The target is a putative pre-16S rRNA nuclease from the Terrabacteria group.

Target sequence: MPYYAALGLDVGRRRIGVAGCDRLGITVQGLTTIVRRDFASDVAAISAIAKERQVELLVIGLPYSMDGSLGSQAKQTQRFATRLSKALQLPITYVDERLTSFEAEEMIKAEGRSPSRDKGAIDRKAAALILQQWLDEQREPRRFGSTQH

Starting nanobody, numbered sequentially along the chain: QVQLVESGGGLVQPGGSLRLSCAASGFDPRILILGWFRQDPGKEREFVAALDLLEDSTAYADSVKGRFTISRDNAKNTLYLQMNNPKPEDTAVYYCARSLISGSEYKASYMNYWGQGTQVTVSS

Predicted structure:
Amino acid sequence: MPYYAALGLDVGRRRIGVAGCDRLGITVQGLTTIVRRDFASDVAAISAIAKERQVELLVIGLPYSMDGSLGSQAKQTQRFATRLSKALQLPITYVDERLTSFEAEEMIKAEGRSPSRDKGAIDRKAAALILQQWLDEQREPRRFGSTQH
Amino acid sequence: QVQLVESGGGLVQPGGSLRLSCAASGFDPRILILGWFRQDPGKEREFVAALDLLEDSTAYADSVKGRFTISRDNAKNTLYLQMNNPKPEDTAVYYCARSLISGSEYKASYMNYWGQGTQVTVSS
């Protein structure tokens, strides 16, 4: 079991999607979308949610390029996450988010809603998928245990 | 799957030196922290030293600052702990560990991979 109250973060250029889970890891819930302004404002918004939910860990999506490389956006996300971790005094871990935003858009389309009209919903669902992926990885600790890739 | 094997433990006199090694095999690209912990019988594992791969920085428990040095050799996939001027209270089983979690605290509960440990005994 993952055993942390956690926040999942989908860090975009203009918005941050936020999702949460409790220590039991049973339910992942999309919480909110933060409209980014500056680092201090972004930190304050995340801090309020983290304190209210007694969060112990931040789970950050890394936006790899579709070819699997770490581009400039992924490196910027890592720098933001490191600063955020220090500011909140909370540990961080990363998950690969290459398809989570796409999956969130497809889920919204399946609900009969326009993704372009509700970008906040996309961000919240992407954050939820990021956090769910992390939880799934905790339940399967030997996923990278093969001697060959 | 990552496997960690410590070596280099043994008996050392106070004021001497000892270097612990931790050879790693296997691969997990998500690893962020390489660390050393130690444990006395009947106690919990305590943090000794860590290397953060993203920040390229080191951290030490107050009790070992200035005496112990963590380092690594990427070509050999090996983590080291240089123990200079050891004291009797440094007597413990030493474990290397690796974590997918990074932060300002280095808790044993954050570690995802552990070695089997190597005994260090500091005698008078």

Every structure and change in binding described here is computed rather than measured.

What does Phe27Ile/Tyr110Lys do to the nanobody, given that Phe27 in CDR1 has no steady partner and Tyr110 in CDR3 rests against target loop residues Tyr4 and Pro91?

Prediction: The variant ranks better and becomes the parent sequence. Lys110 hydrogen-bonds to target Tyr4, and the binder shifts, bringing Pro29 against target Tyr64 and Leu70, and Arg30 against target Tyr94. Binder Glu55 loses its salt bridge to target Lys86. The new CDR1 contacts may outweigh that loss, but neither swap can be credited alone.

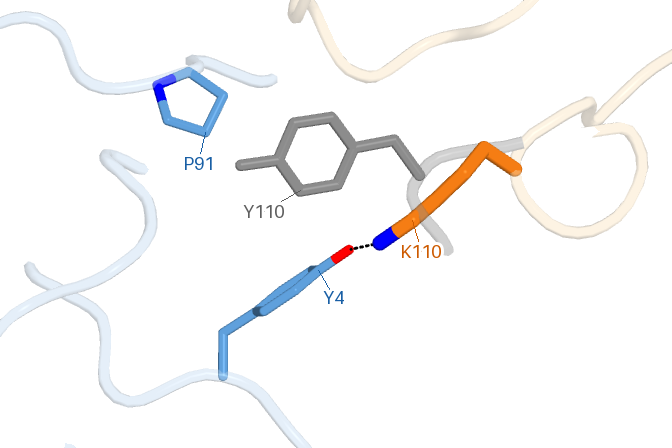
Tyr110Lys beside target Tyr4 and Pro91, with the old side chain gray, the new one orange and target residues blue. Only one of the repeated predictions is pictured each time, with dashes for its possible hydrogen bonds; some don't hold up in repeat predictions, and the text doesn't count them.

Ser102 in CDR3 pairs backbone to backbone with the target strand at Ile92. How does Ser102Trp fare?

Prediction: The predicted effect is negative, and the swap is dropped. Trp102 keeps the backbone bond and lies against target Thr82, Ser85, Lys86 and Ile92, while the binder's Glu55 salt bridge returns. However, binder Leu32 and Leu54 leave target Ile92, and Pro29 leaves target Leu70. Accommodating the ring may cost more than it gains here.

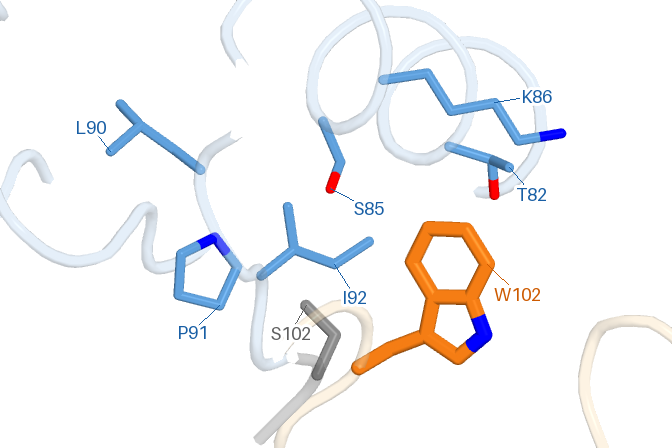
Ser102Trp with target Thr82, Ser85, Lys86 and Ile92.

Arg30 in CDR1 touches target Tyr94 and forms a salt bridge with Glu137, Leu54 in CDR2 meets target Thr82 and Ile92, and Lys110 bonds to target Tyr4. What follows from Arg30Lys/Leu54Trp/Lys110His?

Prediction: This is a poorer predicted binder, so the parent sequence stays. The variant cannot be placed reliably on the target, leaving no contacts to explain the result.

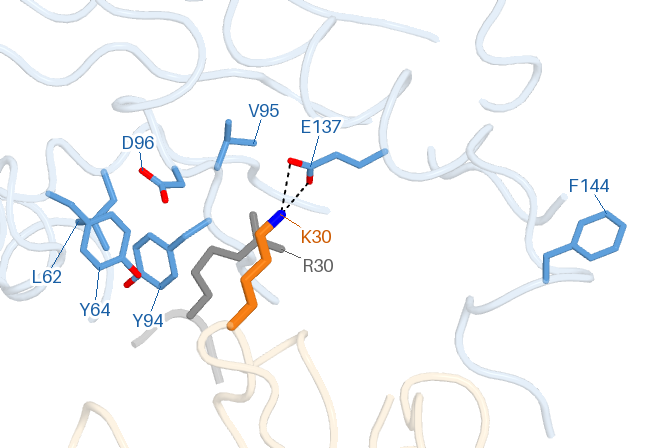
Arg30Lys near target Tyr64, Tyr94 and Glu137.

In CDR3, the Leu100 backbone bonds to target Thr93 and Ile101 touches target Tyr4. With Leu54 still against target Thr82 and Ile92, what comes of Leu54Gln/Leu100Ser/Ile101Leu?

Prediction: It ranks far worse and is discarded, with its binding geometry uncertain. Making two leucines polar may weaken hydrophobic packing, although the reshaped side chain at 101 could also be responsible.

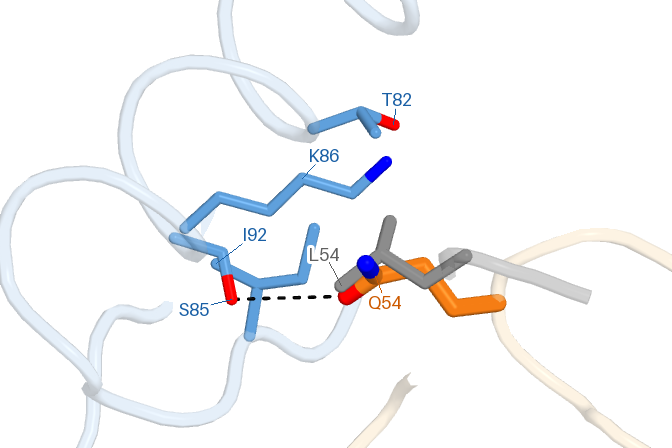
Leu54Gln beside target Thr82, Ser85, Lys86 and Ile92.

What about Ile101Leu/Gly103Ile, which changes the CDR3 residue touching target Tyr4 and a nearby glycine with no lasting contact?

Prediction: A much weaker binder is expected, and neither swap is kept. No dependable complex emerges. Moving the branch point at 101 and replacing a flexible glycine might distort the loop on either side of its bond to target Ile92.

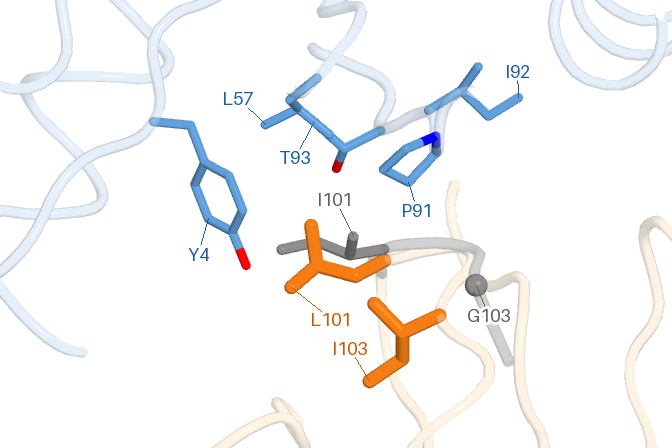
Ile101Leu/Gly103Ile with target Tyr4, Leu57, Pro91 and Ile92.

Binder Pro29 sits against target Tyr64 and Leu70, Arg30 engages target Tyr94 and Glu137, and Tyr113 in CDR3 has no steady partner. Where does Pro29Tyr/Arg30Gly/Tyr113Trp rank?

Prediction: It ranks far worse than the parent sequence, which is retained. Its position on the target is unresolved, but glycine cannot supply arginine's salt bridge, and losing proline may loosen CDR1 further.

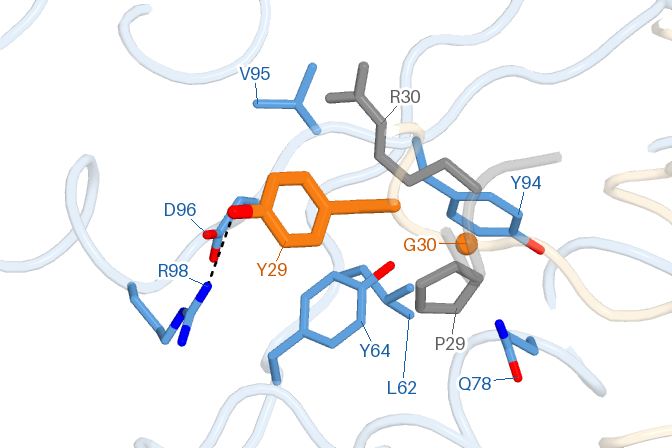
Pro29Tyr/Arg30Gly near target Tyr64, Gln78 and Tyr94.

Ser102Thr/Tyr113Lys adds a methyl group where the binder pairs with target Ile92, and a charge at a position without regular contact. Does that matter?

Prediction: The pair is predicted to be strongly deleterious and is set aside. With no trustworthy complex, one can only suggest that threonine's branch crowds the backbone pairing, or that Tyr113 supports the shape of CDR3.

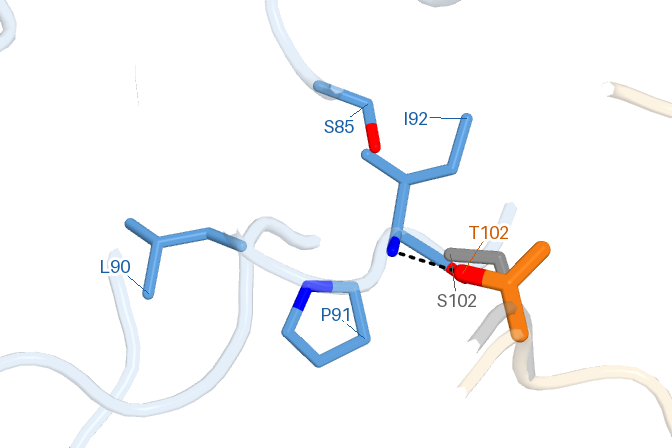
Ser102Thr beside target Ser85, Pro91 and Ile92.

Asp28 in CDR1 only grazes target Tyr64. What should we expect from Asp28Leu alone?

Prediction: The predicted effect is large and negative, so Asp28 stays. No convincing binding arrangement appears, and the faint original contact does not explain why. Aspartate may help shape CDR1 or suit a water-exposed position better than leucine.

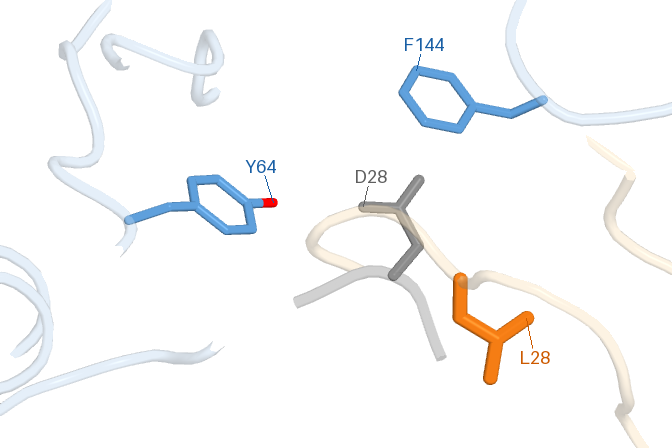
Asp28Leu, overlaid on the parent sequence's pose, with target Tyr64 and Phe144.

How does Arg30Asn/Ile101Tyr/Gly103Leu compare, given that Arg30 contacts target Tyr94 and Glu137, Ile101 contacts target Tyr4, and Gly103 has no stable partner?

Prediction: It is a far poorer predicted binder and is not carried forward. Its placement is uncertain. Losing the charge opposite target Glu137 and crowding CDR3 with larger side chains are both plausible causes.

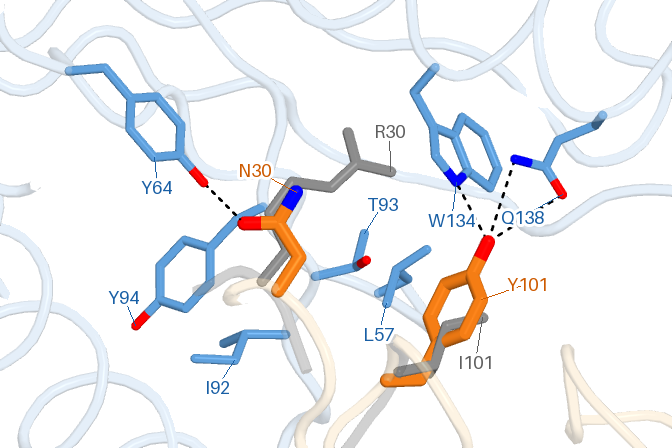
Arg30Asn/Ile101Tyr with target Leu57, Tyr64, Ile92 and Tyr94.

Binder Ile101 and Lys110 both meet target Tyr4, while Tyr113 holds no steady contact. What happens with Ile101Arg/Lys110Arg/Tyr113Asn?

Prediction: Binding is expected to be much weaker, and the parent sequence stands. No reliable contacts can be read, though a charged arginine at 101 may be ill suited to a place where isoleucine provides nonpolar packing.

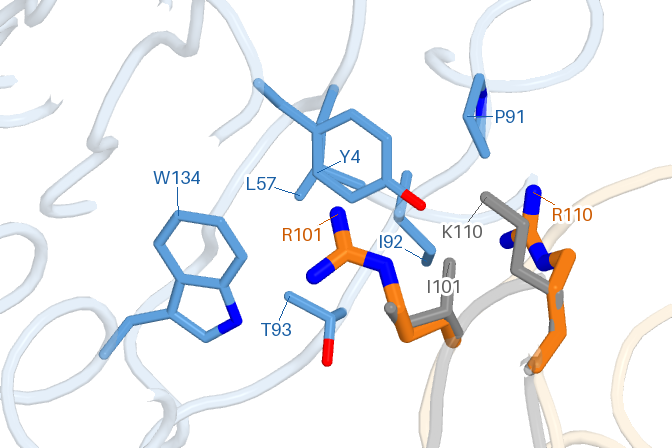
Ile101Arg/Lys110Arg, overlaid on the parent sequence's pose, near target Tyr4, Leu57 and Pro91.

Binder Leu100 and Ser102 bond through their backbones to target Thr93 and Ile92, respectively, and Lys110 bonds to target Tyr4. What does Leu100Ser/Ser102Trp/Lys110Tyr do?

Prediction: It ranks far better and becomes the parent sequence. The backbone bonds persist, Trp102 covers target Ile92 and helix residues Thr82, Ser85 and Lys86, and the restored Tyr110 meets target Tyr4 and Pro91. As the binder shifts, Glu55 regains target Lys86 and Ile101 reaches target Pro91, while Pro29 and Arg30 give up their packing.

Trp102 touches the same residues when introduced alone, yet that variant ranks worse. Its value therefore seems to depend on Ser100, Tyr110 or both, perhaps through how they seat CDR3.

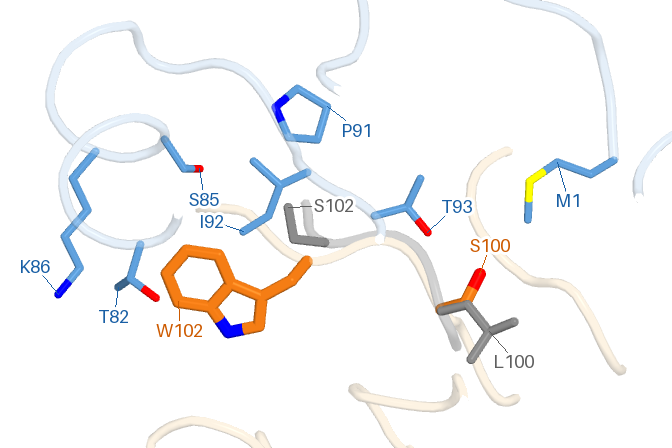
Leu100Ser/Ser102Trp with target Thr82, Ser85, Lys86, Ile92 and Thr93.

Glu105 in CDR3 makes no sustained contact with the target. What is the effect of Glu105Asp, which keeps the charge on a shorter side chain?

Prediction: The swap is predicted to be beneficial and joins the parent sequence. Asp105 has no steady partner either, but the binder moves so that Leu54 meets target Tyr94 and Ser104 meets target Lys86. The benefit is probably indirect, through the conformation of the loop.

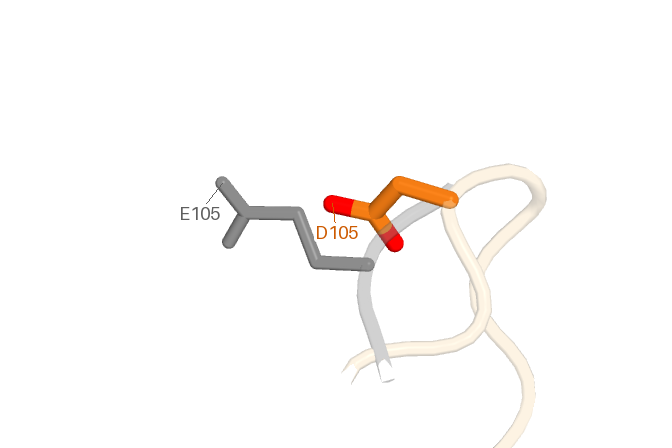
Glu105Asp, with no target residue close enough to be drawn.

Binder Ser100 bonds to target Thr93, Trp102 spans target Thr82, Ser85, Lys86 and Ile92, and Ser104 touches target Lys86. How does Ser100Gln/Trp102Ile/Ser104Ile fare?

Prediction: The predicted effect is strongly negative, and the variant is dropped. The backbone bonds survive, Gln100 adds a hydrogen bond to target Gln138, and Ile104 touches target Ser85 and Gln89. But Ile102 lacks the ring's packing, and the binder's Glu55 salt bridge breaks. These losses along the helix probably outweigh the additions.

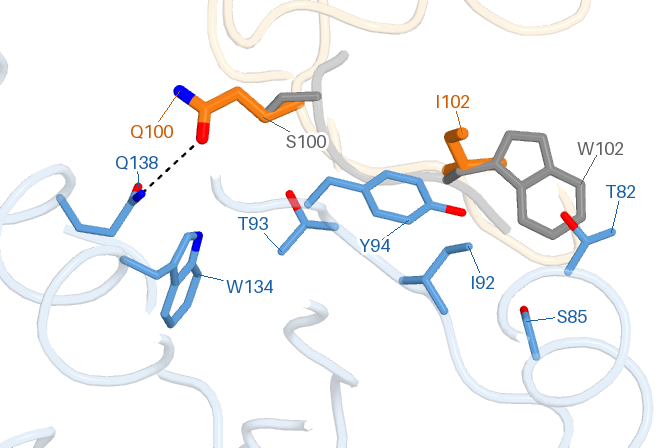
Ser100Gln/Trp102Ile near target Thr82, Ser85, Ile92, Thr93 and Gln138.

Ser109 in CDR3 just brushes target Tyr4. What changes with Ser109His?

Prediction: It is predicted to be about neutral, and Ser109 stays. His109 rests on target Tyr4 and makes a backbone hydrogen bond to it, while Ser100 and Tyr110 add bonds to target Thr93 and Glu56, respectively. Meanwhile Leu54 leaves target Tyr94 and Ser104 leaves target Lys86, so gains and losses appear to cancel.

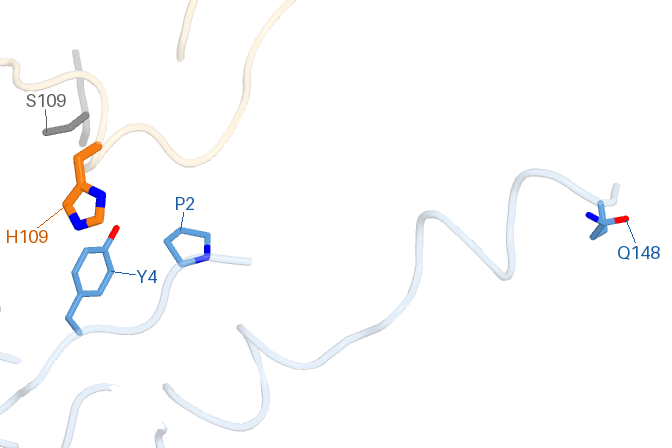
Ser109His beside target Pro2, Tyr4 and Gln148.

Binder Arg30 forms a salt bridge with target Glu137, Leu34 in CDR1 has no steady contact, and the Ser100 backbone bonds to target Thr93. Where does Arg30Asn/Leu34Val/Ser100Leu land?

Prediction: It ranks far worse and is not kept. Leu100 retains the backbone bond and touches target Arg142, but Asn30 has no lasting partner. The lost salt bridge is a likely contributor, since every variant replacing Arg30 ranks worse, although none changes it alone.

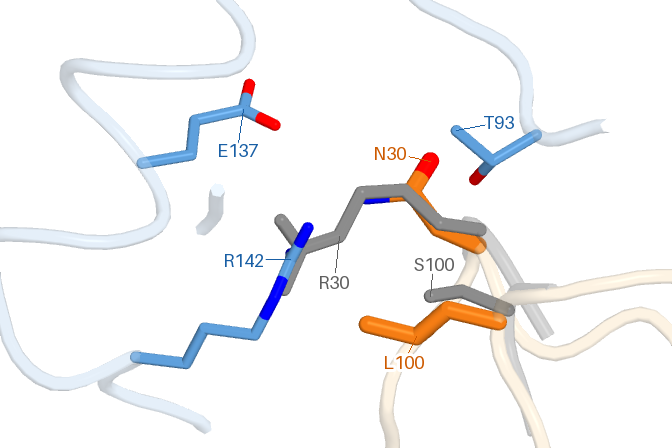
Arg30Asn/Ser100Leu with target Thr93, Glu137 and Arg142.

The best design overall carries Phe27Ile/Leu100Ser/Ser102Trp/Glu105Asp. It is a far better predicted binder than the starting nanobody, with a confidently modelled interface.

Final sequence: QVQLVESGGGLVQPGGSLRLSCAASGIDPRILILGWFRQDPGKEREFVAALDLLEDSTAYADSVKGRFTISRDNAKNTLYLQMNNPKPEDTAVYYCARSSIWGSDYKASYMNYWGQGTQVTVSS

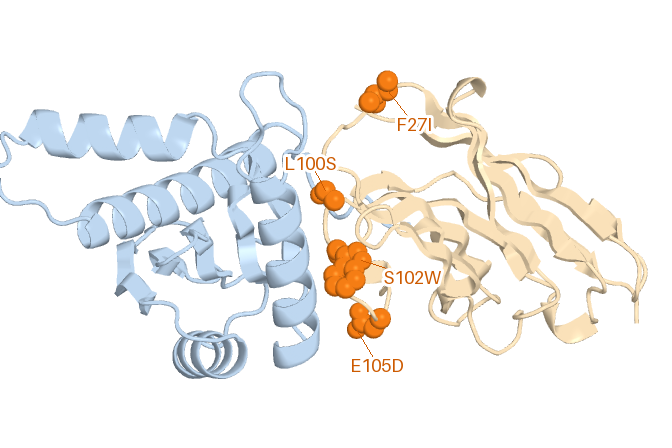
The final complex, with the target pale blue, the binder pale orange and side chains that differ from the start as orange spheres.

What, then, does this target want? The predictions favor a CDR3 whose backbone at 100 and 102 bonds to the target strand at Thr93 and Ile92. They favor a small serine at 100, a broad tryptophan at 102 against the target helix, and tyrosine at 110 against target Pro91, taken as a combination. Nonpolar Ile101 fits against target Tyr4, Leu57 and Pro91, while binder Leu32 and Leu54 cover target Tyr94. Complementary charges complete the site, with Arg30 opposite target Glu137 and Glu55 opposite target Lys86.

Aspartate is favored over leucine at binder position 28 and over glutamate at 105, despite little or no direct contact. The predictions discourage replacing binder Arg30, Ile101 or Tyr113 and putting bulk at Gly103, though that evidence comes only from combined swaps. They also caution against adding contacts at the expense of existing ones, because a side chain that fits well locally can shift the rest of the binder away from its partners.